# A minibinder against an Imm1 family immunity protein

The target was an Imm1 family immunity protein from an unclassified Saccharopolyspora.

Target sequence: MTRYAAADRVVLHLQQEAAELVIGFRGGRGACYWRHGESDDVVSTSGENTESEMYGANEIPFPPGAEIDAGTVVDAAEEFATTGVRPQCVRWTSYRAAMQAVPEEGTITPELLRAVLGDVEGER

Starting binder: MEEGFDPEFRFRFEFRGGARPITFTVEISASDEDFEAGAAVYAAAAASKTIKDLIKLLRALAEDEQ

Structure prediction before any mutation:
């Protein structure tokens, strides 16, 4: 019996200067999201999930393929903590591209995307 | 108390490491259905005093047998 077995929807945000590593855990699996300043966001890839997963009742959906071995997720966190740069122990892919491949029930439409991101001019 | 608990646990701690300042913000979110597990993860994270402590917590979380 483990003390953390029922915490299968936990997400942590690790932030250093302009870099952010977000990690989530679900059972023996986890997922990683990375961003640095204005660079395109990336997410772990080559994982096993075939549907999007939400961690910790959180607001960052992880698309199909993002869910990898939880040990690798921790390795990524340790590498980030040591180096301050994007972990090389994880295979990454574009987050936006991965999310656009999600089926329509989970797909952000152009209209919804504009509403979420807002216009540069502040249009509602 | 089903409605009195906020499932999102948020805390922040900072380290000054090496030749550059390193700040880590740790935020833990857990659902109401995982309240006890979320509270346990929060308590362990809040007790962390170093990055090594945090990594130990993450290792334990990753190696849970579920």
């Amino acid at each position: 019996m483990t003390r953390y077995a029922a915490a299968d929807r936990v997400v942590l945000h690790l932030q250093q200067e302009a870099a952010e590593l977000v990690i989530g855990f679900r059972g023996g699996r986890g997922a990683c999201y990375w961003r640095h300043g204005e660079s395109d966001d990336v997410v772990s890839t080559s994982g096993e999930n075939t549907e999007s997963e939400m961690y910790g009742a959180n607001e960052i959906p992880f698309p199909p393929g993002a869910e990898i071995d939880a040990g690798t997720v921790v390795d990524a966190a340790e590498e980030f903590a040591t180096t301050g740069v994007r972990p090389q122990c994880v295979r990454w892919t574009s987050y936006r591209a991965a999310m656009q491949a999600v089926p329509e029930e989970g797909t952000i439409t152009p209209e919804l995307l504009r509403a979420v991101l807002g216009d540069v001019e502040g249009e509602r | 108390m089903e409605e009195g608990f906020d499932p999102e646990f948020r805390f922040r701690f900072e380290f000054r490491g090496g030749a550059r300042p390193i700040t880590f913000t740790v935020e833990i979110s857990a659902s109401d259905e995982d309240f006890e597990a979320g509270a346990a993860v929060y308590a362990a994270a809040a007790a962390s005093k170093t990055i090594k402590d945090l990594i130990k917590l993450l290792r334990a979380l990753a190696e849970d047998e579920q």

All structures and binding changes described here are computational predictions, not experimental observations.

## The second strand and the helices

The first variant was I22Y/S29I. Binder I22, in a loop, lay against target Q16, and S29, in the second strand, against target G56. By the score it was level with the parent sequence, which was retained. The tyrosine added target E17, while I29 made a backbone hydrogen bond with target V11 and touched V11, H13 and A57. These extra contacts brought no net gain.

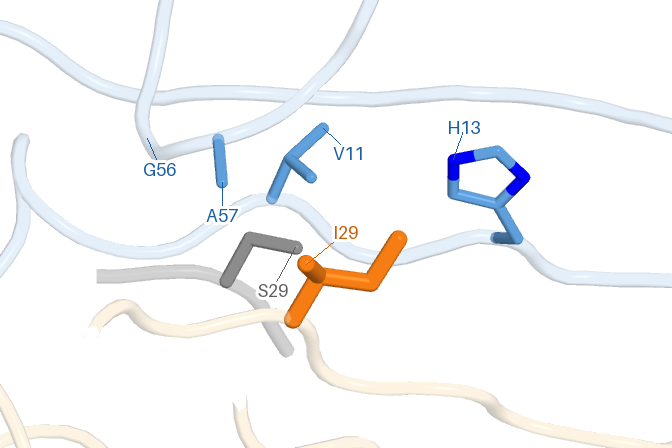
Binder S29I with target V11, H13, G56 and A57, showing the old side chain in gray, the new one in orange and the target in blue. Here and below, any dashes link polar atoms that lie close in one sampled model; only those that persist from model to model count as bonds in the text.

In A44L/R59Q, the first-helix alanine had only grazed target Y4, whereas the second-helix arginine had rested on target V74 and formed salt bridges with D75 and E78. The pair was predicted to impair binding and was dropped. No reliable placement of the binder emerged. Losing a positive charge opposite an acidic patch may have hurt, though the larger leucine could also have contributed.

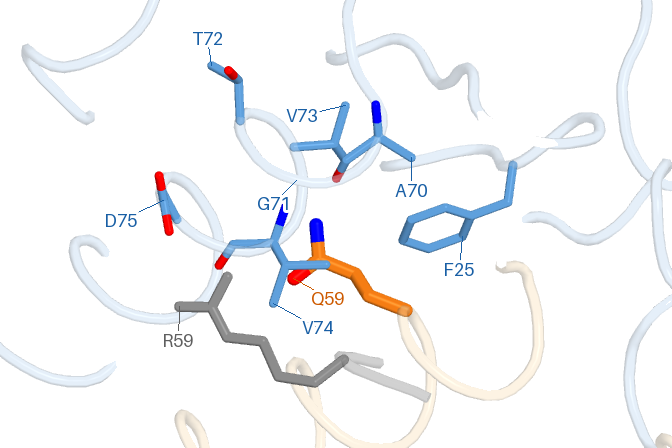
Binder R59Q laid onto the earlier pose, near target F25, A70, V74 and D75.

L58F/L61A/A62K altered the face of the second helix, where L58 had contacted target L12 and V74, L61 target F25, and A62 target A70. This variant was inferior by the score, and its docking was uncertain. Enlarging one leucine, shortening another and introducing a charge plausibly spoiled a close hydrophobic fit.

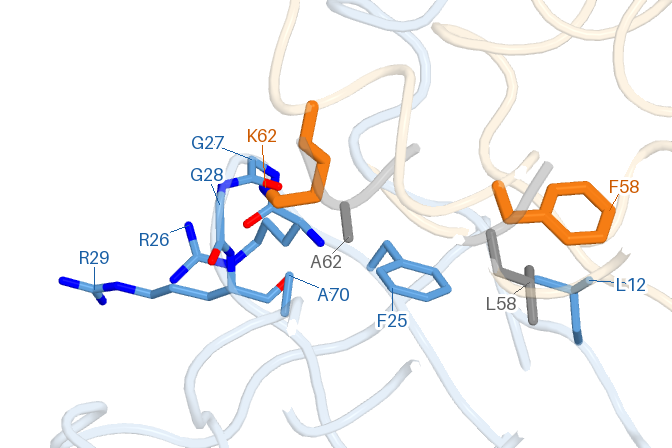
Binder L58F and A62K laid onto the earlier pose, near target L12, F25, G27 and A70.

I22N/I55Y replaced the isoleucine beside target Q16 and a helical one resting on target A77 and E78. Predicted binding was essentially unchanged, so the parent sequence stayed. The binder shifted, with N22 hydrogen-bonding to target Q16 and the backbone of A81 and T82, and Y55 reaching target F25, A70, V74 and the G27 backbone. Binder L58 lost target L12 and R59 lost V74, so gains and losses may have cancelled.

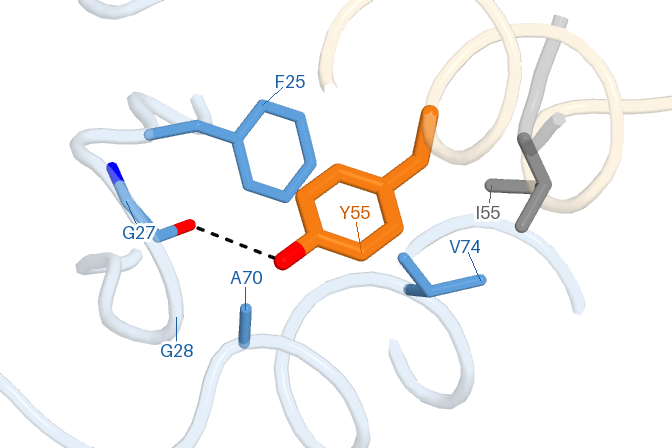
Binder I55Y with target F25, G27, A70 and V74, the old binder laid onto the new pose.

## The end of the second helix

Of the residues replaced in D6Q/A60G/D64A, only D64 had steadily engaged the target, touching Y4 and A5 and hydrogen-bonding to the A5 backbone. The variant scored about the same and was not adopted. None of the new residues held a lasting contact, suggesting that the aspartate's hydrogen bond was dispensable.

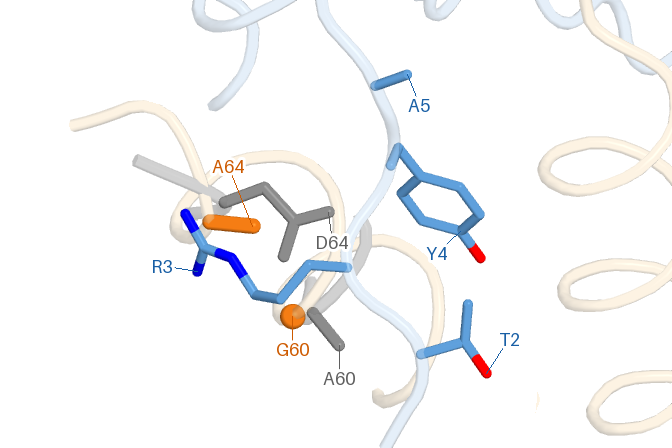
Binder D64A and A60G with target T2, R3, Y4 and A5.

Next came R59N/L61V/E65K. R59 had contacted target V74, D75 and E78, L61 had met target F25, and E65 had no regular partner. The model predicted impaired binding and could not settle on an arrangement for the complex. Positions 59 and 61 had now each been shortened in two inferior variants, hinting that reach mattered, although neither was changed alone.

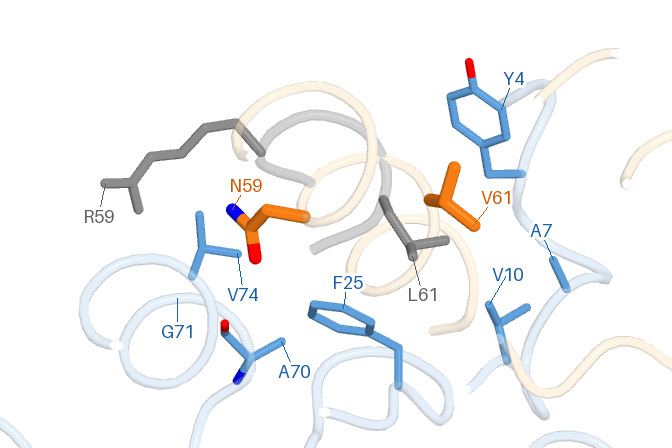
Binder R59N and L61V laid onto the earlier pose, near target Y4, F25, A70 and V74.

## The second strand and its surroundings

E27H/A44E/L57V replaced a strand glutamate that skimmed target V11, L12 and H13, the alanine near target Y4, and a leucine lying against that tyrosine. The score hardly moved, and the parent sequence stood. H27 touched target H13 and made a backbone hydrogen bond with it, but V57 only brushed Y4 and E44 had no steady partner. Better strand pairing may have offset looser helix packing.

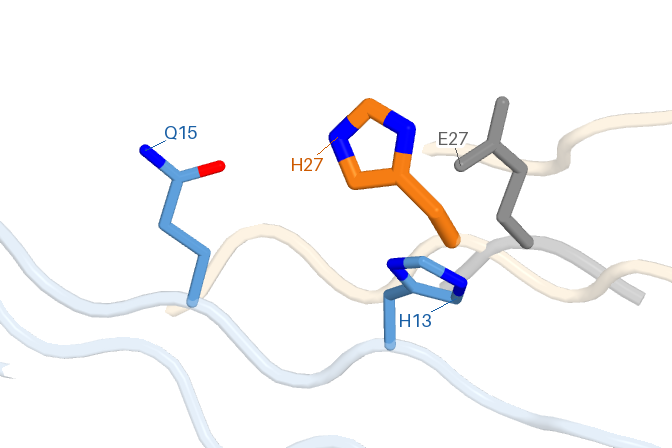
Binder E27H with target H13 and Q15.

In F24D/S29Q, the phenylalanine had sat against target L14, F80 and A81, and the serine against target G56. The result was inferior by the score, with no dependable binding geometry. The likelier cause was the aspartate, since putting a carboxylate against a nonpolar patch sacrifices both packing and hydration.

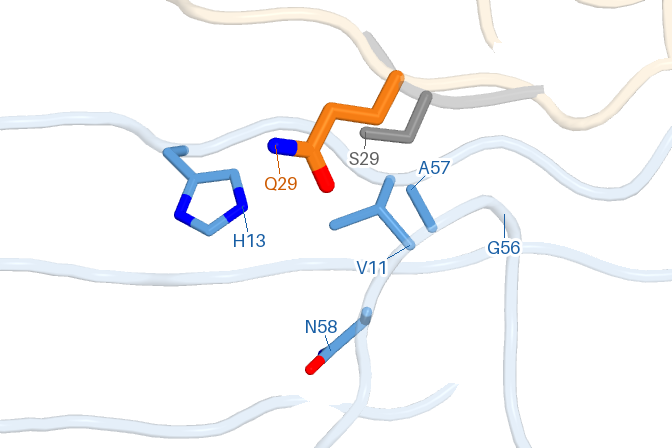
Binder S29Q with target V11, H13, G56, A57 and N58.

T25I/S29I/E65S changed a threonine loosely adjoining target H13, L14 and Q15, the serine beside target G56, and the unengaged glutamate. It was predicted to improve binding and became the parent sequence. I25 and I29 formed backbone hydrogen bonds with target Q15 and V11, respectively, and I29 again touched V11, H13 and A57. S65 nestled against target F25 and R26 and hydrogen-bonded to the backbone of G27 and G28, while binder A62 also gained F25.

Isoleucine favors strand geometry, and a small serine can approach a loop closely, so both regions may have benefited. S29I had appeared earlier without a gain, which points to the other replacements or to the combination.

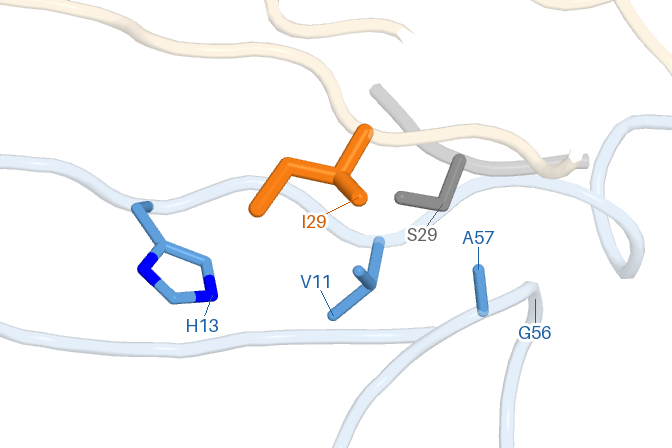
Binder S29I with target V11, H13, G56 and A57.

On this background came T23R/S31A/D64A. T23 had lightly touched target Q15 and Q16, and S31 target A57. D64 now contacted target T2 and Y4 and hydrogen-bonded to the backbone of R3 and Y4. The variant was superior by the score, and all three replacements were carried forward. R23 skimmed target Q15 through E17, A31 stayed marginal, A64 kept only Y4, and I29 lost its packing against target V11. The contacts did not explain the gain, though alanine's preference for helices may have helped at position 64.

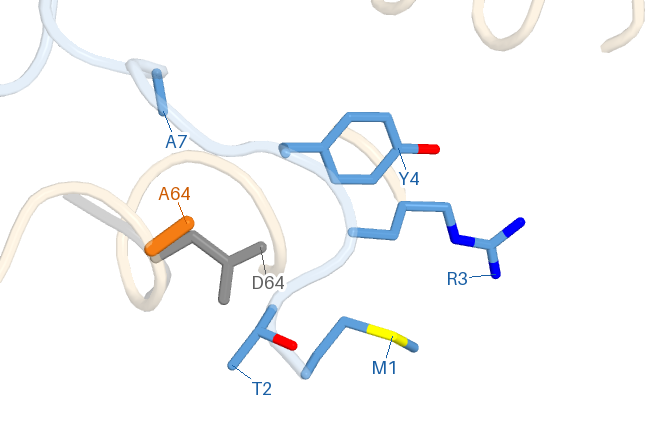
Binder D64A with target M1, T2, R3, Y4 and A7.

D6Q/V26I/V41S involved an aspartate with no stable target contact, a strand valine against target L14, and a first-helix valine against target V10. Binding was predicted to be greatly impaired, and the variant was discarded. The binder moved, I26 met target L12, and S41 held no contact. Binder I29 lost target H13, and D34 lost a salt bridge with target R9. Since D6Q had been tolerated before, removing the hydrophobic support at position 41 was a reasonable suspect.

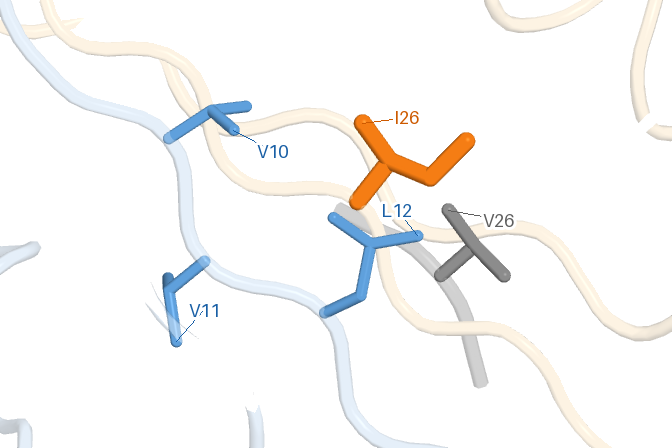
Binder V26I with target V10, V11 and L12, the old binder laid onto the new pose.

I22Y/V26I combined two earlier replacements, at residues then touching target Q16 and E17, and target L14, respectively. This proved superior by the score and became the new parent sequence. Y22 leaned on target E17, and I26 only grazed H13 and L14. Elsewhere, binder E33 gained a salt bridge with target R9, while binder E8 came near the like-charged target E59. The salt bridge may have helped, but the replaced residues' own contacts offered little explanation. V26I was evidently acceptable in this setting, strengthening the suspicion of V41S in the previous variant.

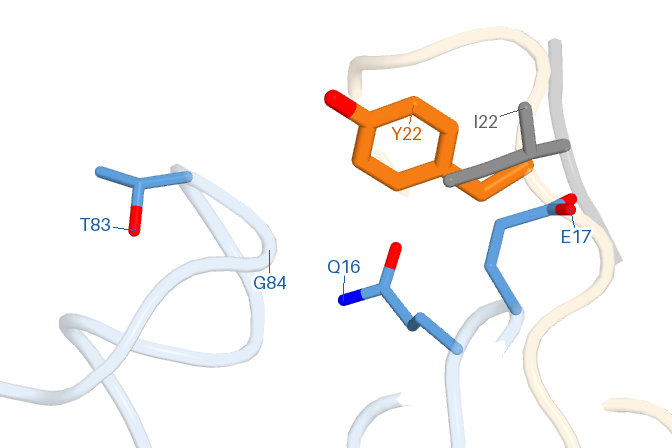
Binder I22Y with target Q16, E17, T83 and G84.

## The loops and the hydrophobic face

P21T/D32K/L57F replaced two loop residues without steady target contacts and the leucine against target Y4. It was far inferior by the score and was set aside. In a shifted complex, T21 brushed target Q16, while K32 and F57 had no lasting partners. The contacts of binder Y22 with target E17 and of binder E33 with target R9 disappeared. Valine had been tolerated at position 57, so the ring may have been too bulky. Alternatively, the new lysine may have disfavored the approach to R9.

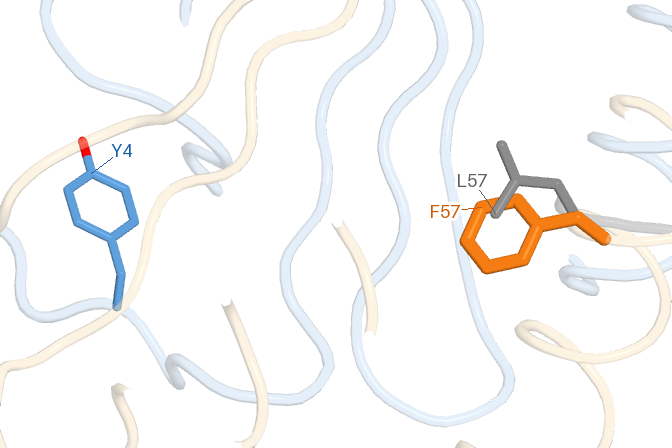
Binder L57F with target Y4.

In E8L/D34N/A62L, E8 had been near target E59, D34 had formed a salt bridge with target R9, and A62 had rested on target F25. The model predicted a large impairment of binding, leaving the parent sequence in place. The binder was displaced, with L8 on target A57 and L62 on target F25 and A70. N34 barely reached target D8 and R9, and binder E33 also lost its salt bridge. Any relief of repulsion at position 8 was apparently outweighed by the lost charge pairing, crowding at position 62, or both.

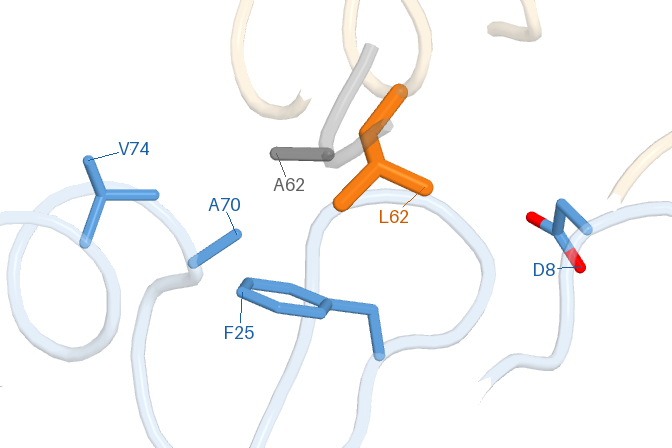
Binder A62L with target D8, F25, A70 and V74.

F24W/A62V/S65Y enlarged three residues. F24 had contacted target L14, Q16 and A81, A62 target F25, and S65 the target stretch from F25 to G28. Predicted binding was heavily impaired, and none was kept. The binder repositioned, W24 adding target F80 and V62 adding A70. Y65 abandoned the serine's hydrogen bonds for a contact with target A5, and binder L58 and L61 lost target I23 and F25, respectively. The extra bulk probably pushed the helix out of its seat.

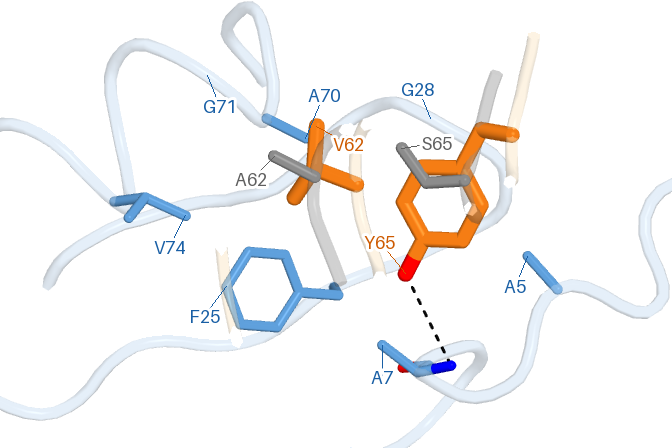
Binder S65Y and A62V with target A5, F25, G28 and A70, the old binder laid onto the new pose.

F24A/D34N removed the ring lying against target L14, Q16 and A81, along with the charge paired with target R9. By the score it was markedly inferior, and it was not retained. A24 only skimmed target L12 through L14, and N34 barely reached target A6. The strand slipped in register, so that binder I25 paired with target H13 instead of Q15, and binder Y22 moved onto target L14. The phenylalanine may have helped fix that register, though the lost salt bridge could share the blame.

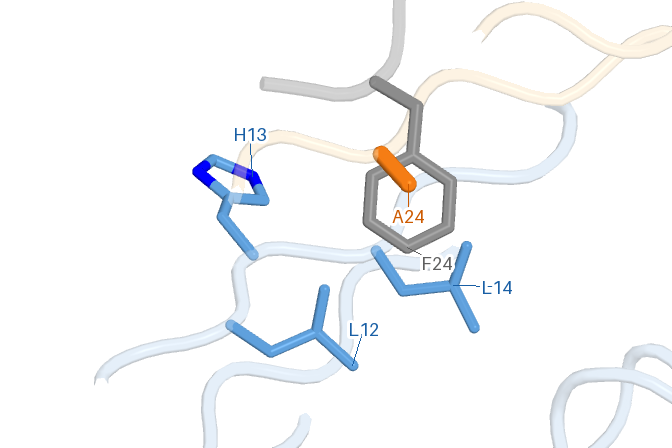
Binder F24A with target L12, H13 and L14, the old binder laid onto the new pose.

## The complete interface

The best design carried I22Y/T23R/T25I/V26I/S29I/S31A/D64A/E65S. It was far superior to the start by the score, and its interface was predicted with confidence.

Final binder: MEEGFDPEFRFRFEFRGGARPYRFIIEIIAADEDFEAGAAVYAAAAASKTIKDLIKLLRALAEASQ

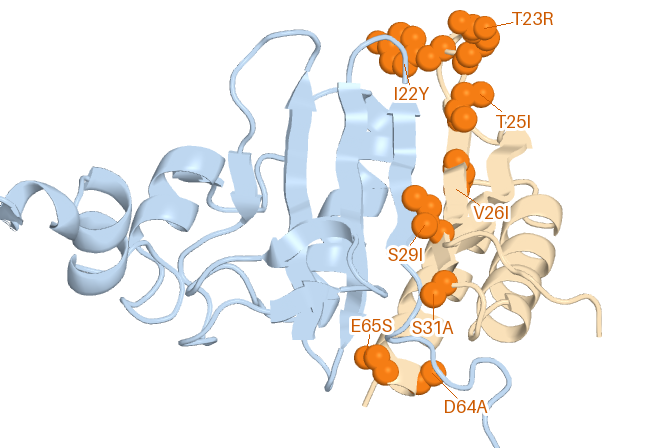
The whole final complex, with the target in pale blue, the binder in pale orange and side chains that differ from the start as orange spheres.

Because replacements always came in groups, the preferences at single positions remained inferences. The predictions favored a strand pairing through binder I25, E27 and I29 with the backbone of target Q15, H13 and V11. Beside it, they favored phenylalanine at position 24 against target L14 and A81, with aspartate, alanine and tryptophan appearing only in inferior variants.

On the helices, they favored aliphatic residues, with binder V41 against target Y4 and V10, L57 against Y4, L58 against I23, F25 and V74, and L61 against Y4 and F25. Arginine was preferred at position 59, beside target V74. The end of the second helix suited small side chains, namely alanine at 62 and 64 and serine at 65, within hydrogen-bonding reach of target G27 and G28. Acidic residues at binder positions 33 and 34 complemented target R9, and binder R10 paired with target E59.

The predictions argued against enlarging position 62, placing an aromatic ring at 57 or 65, shortening 59 or 61, making 24 or 41 polar, and removing negative charge from the loop facing target R9.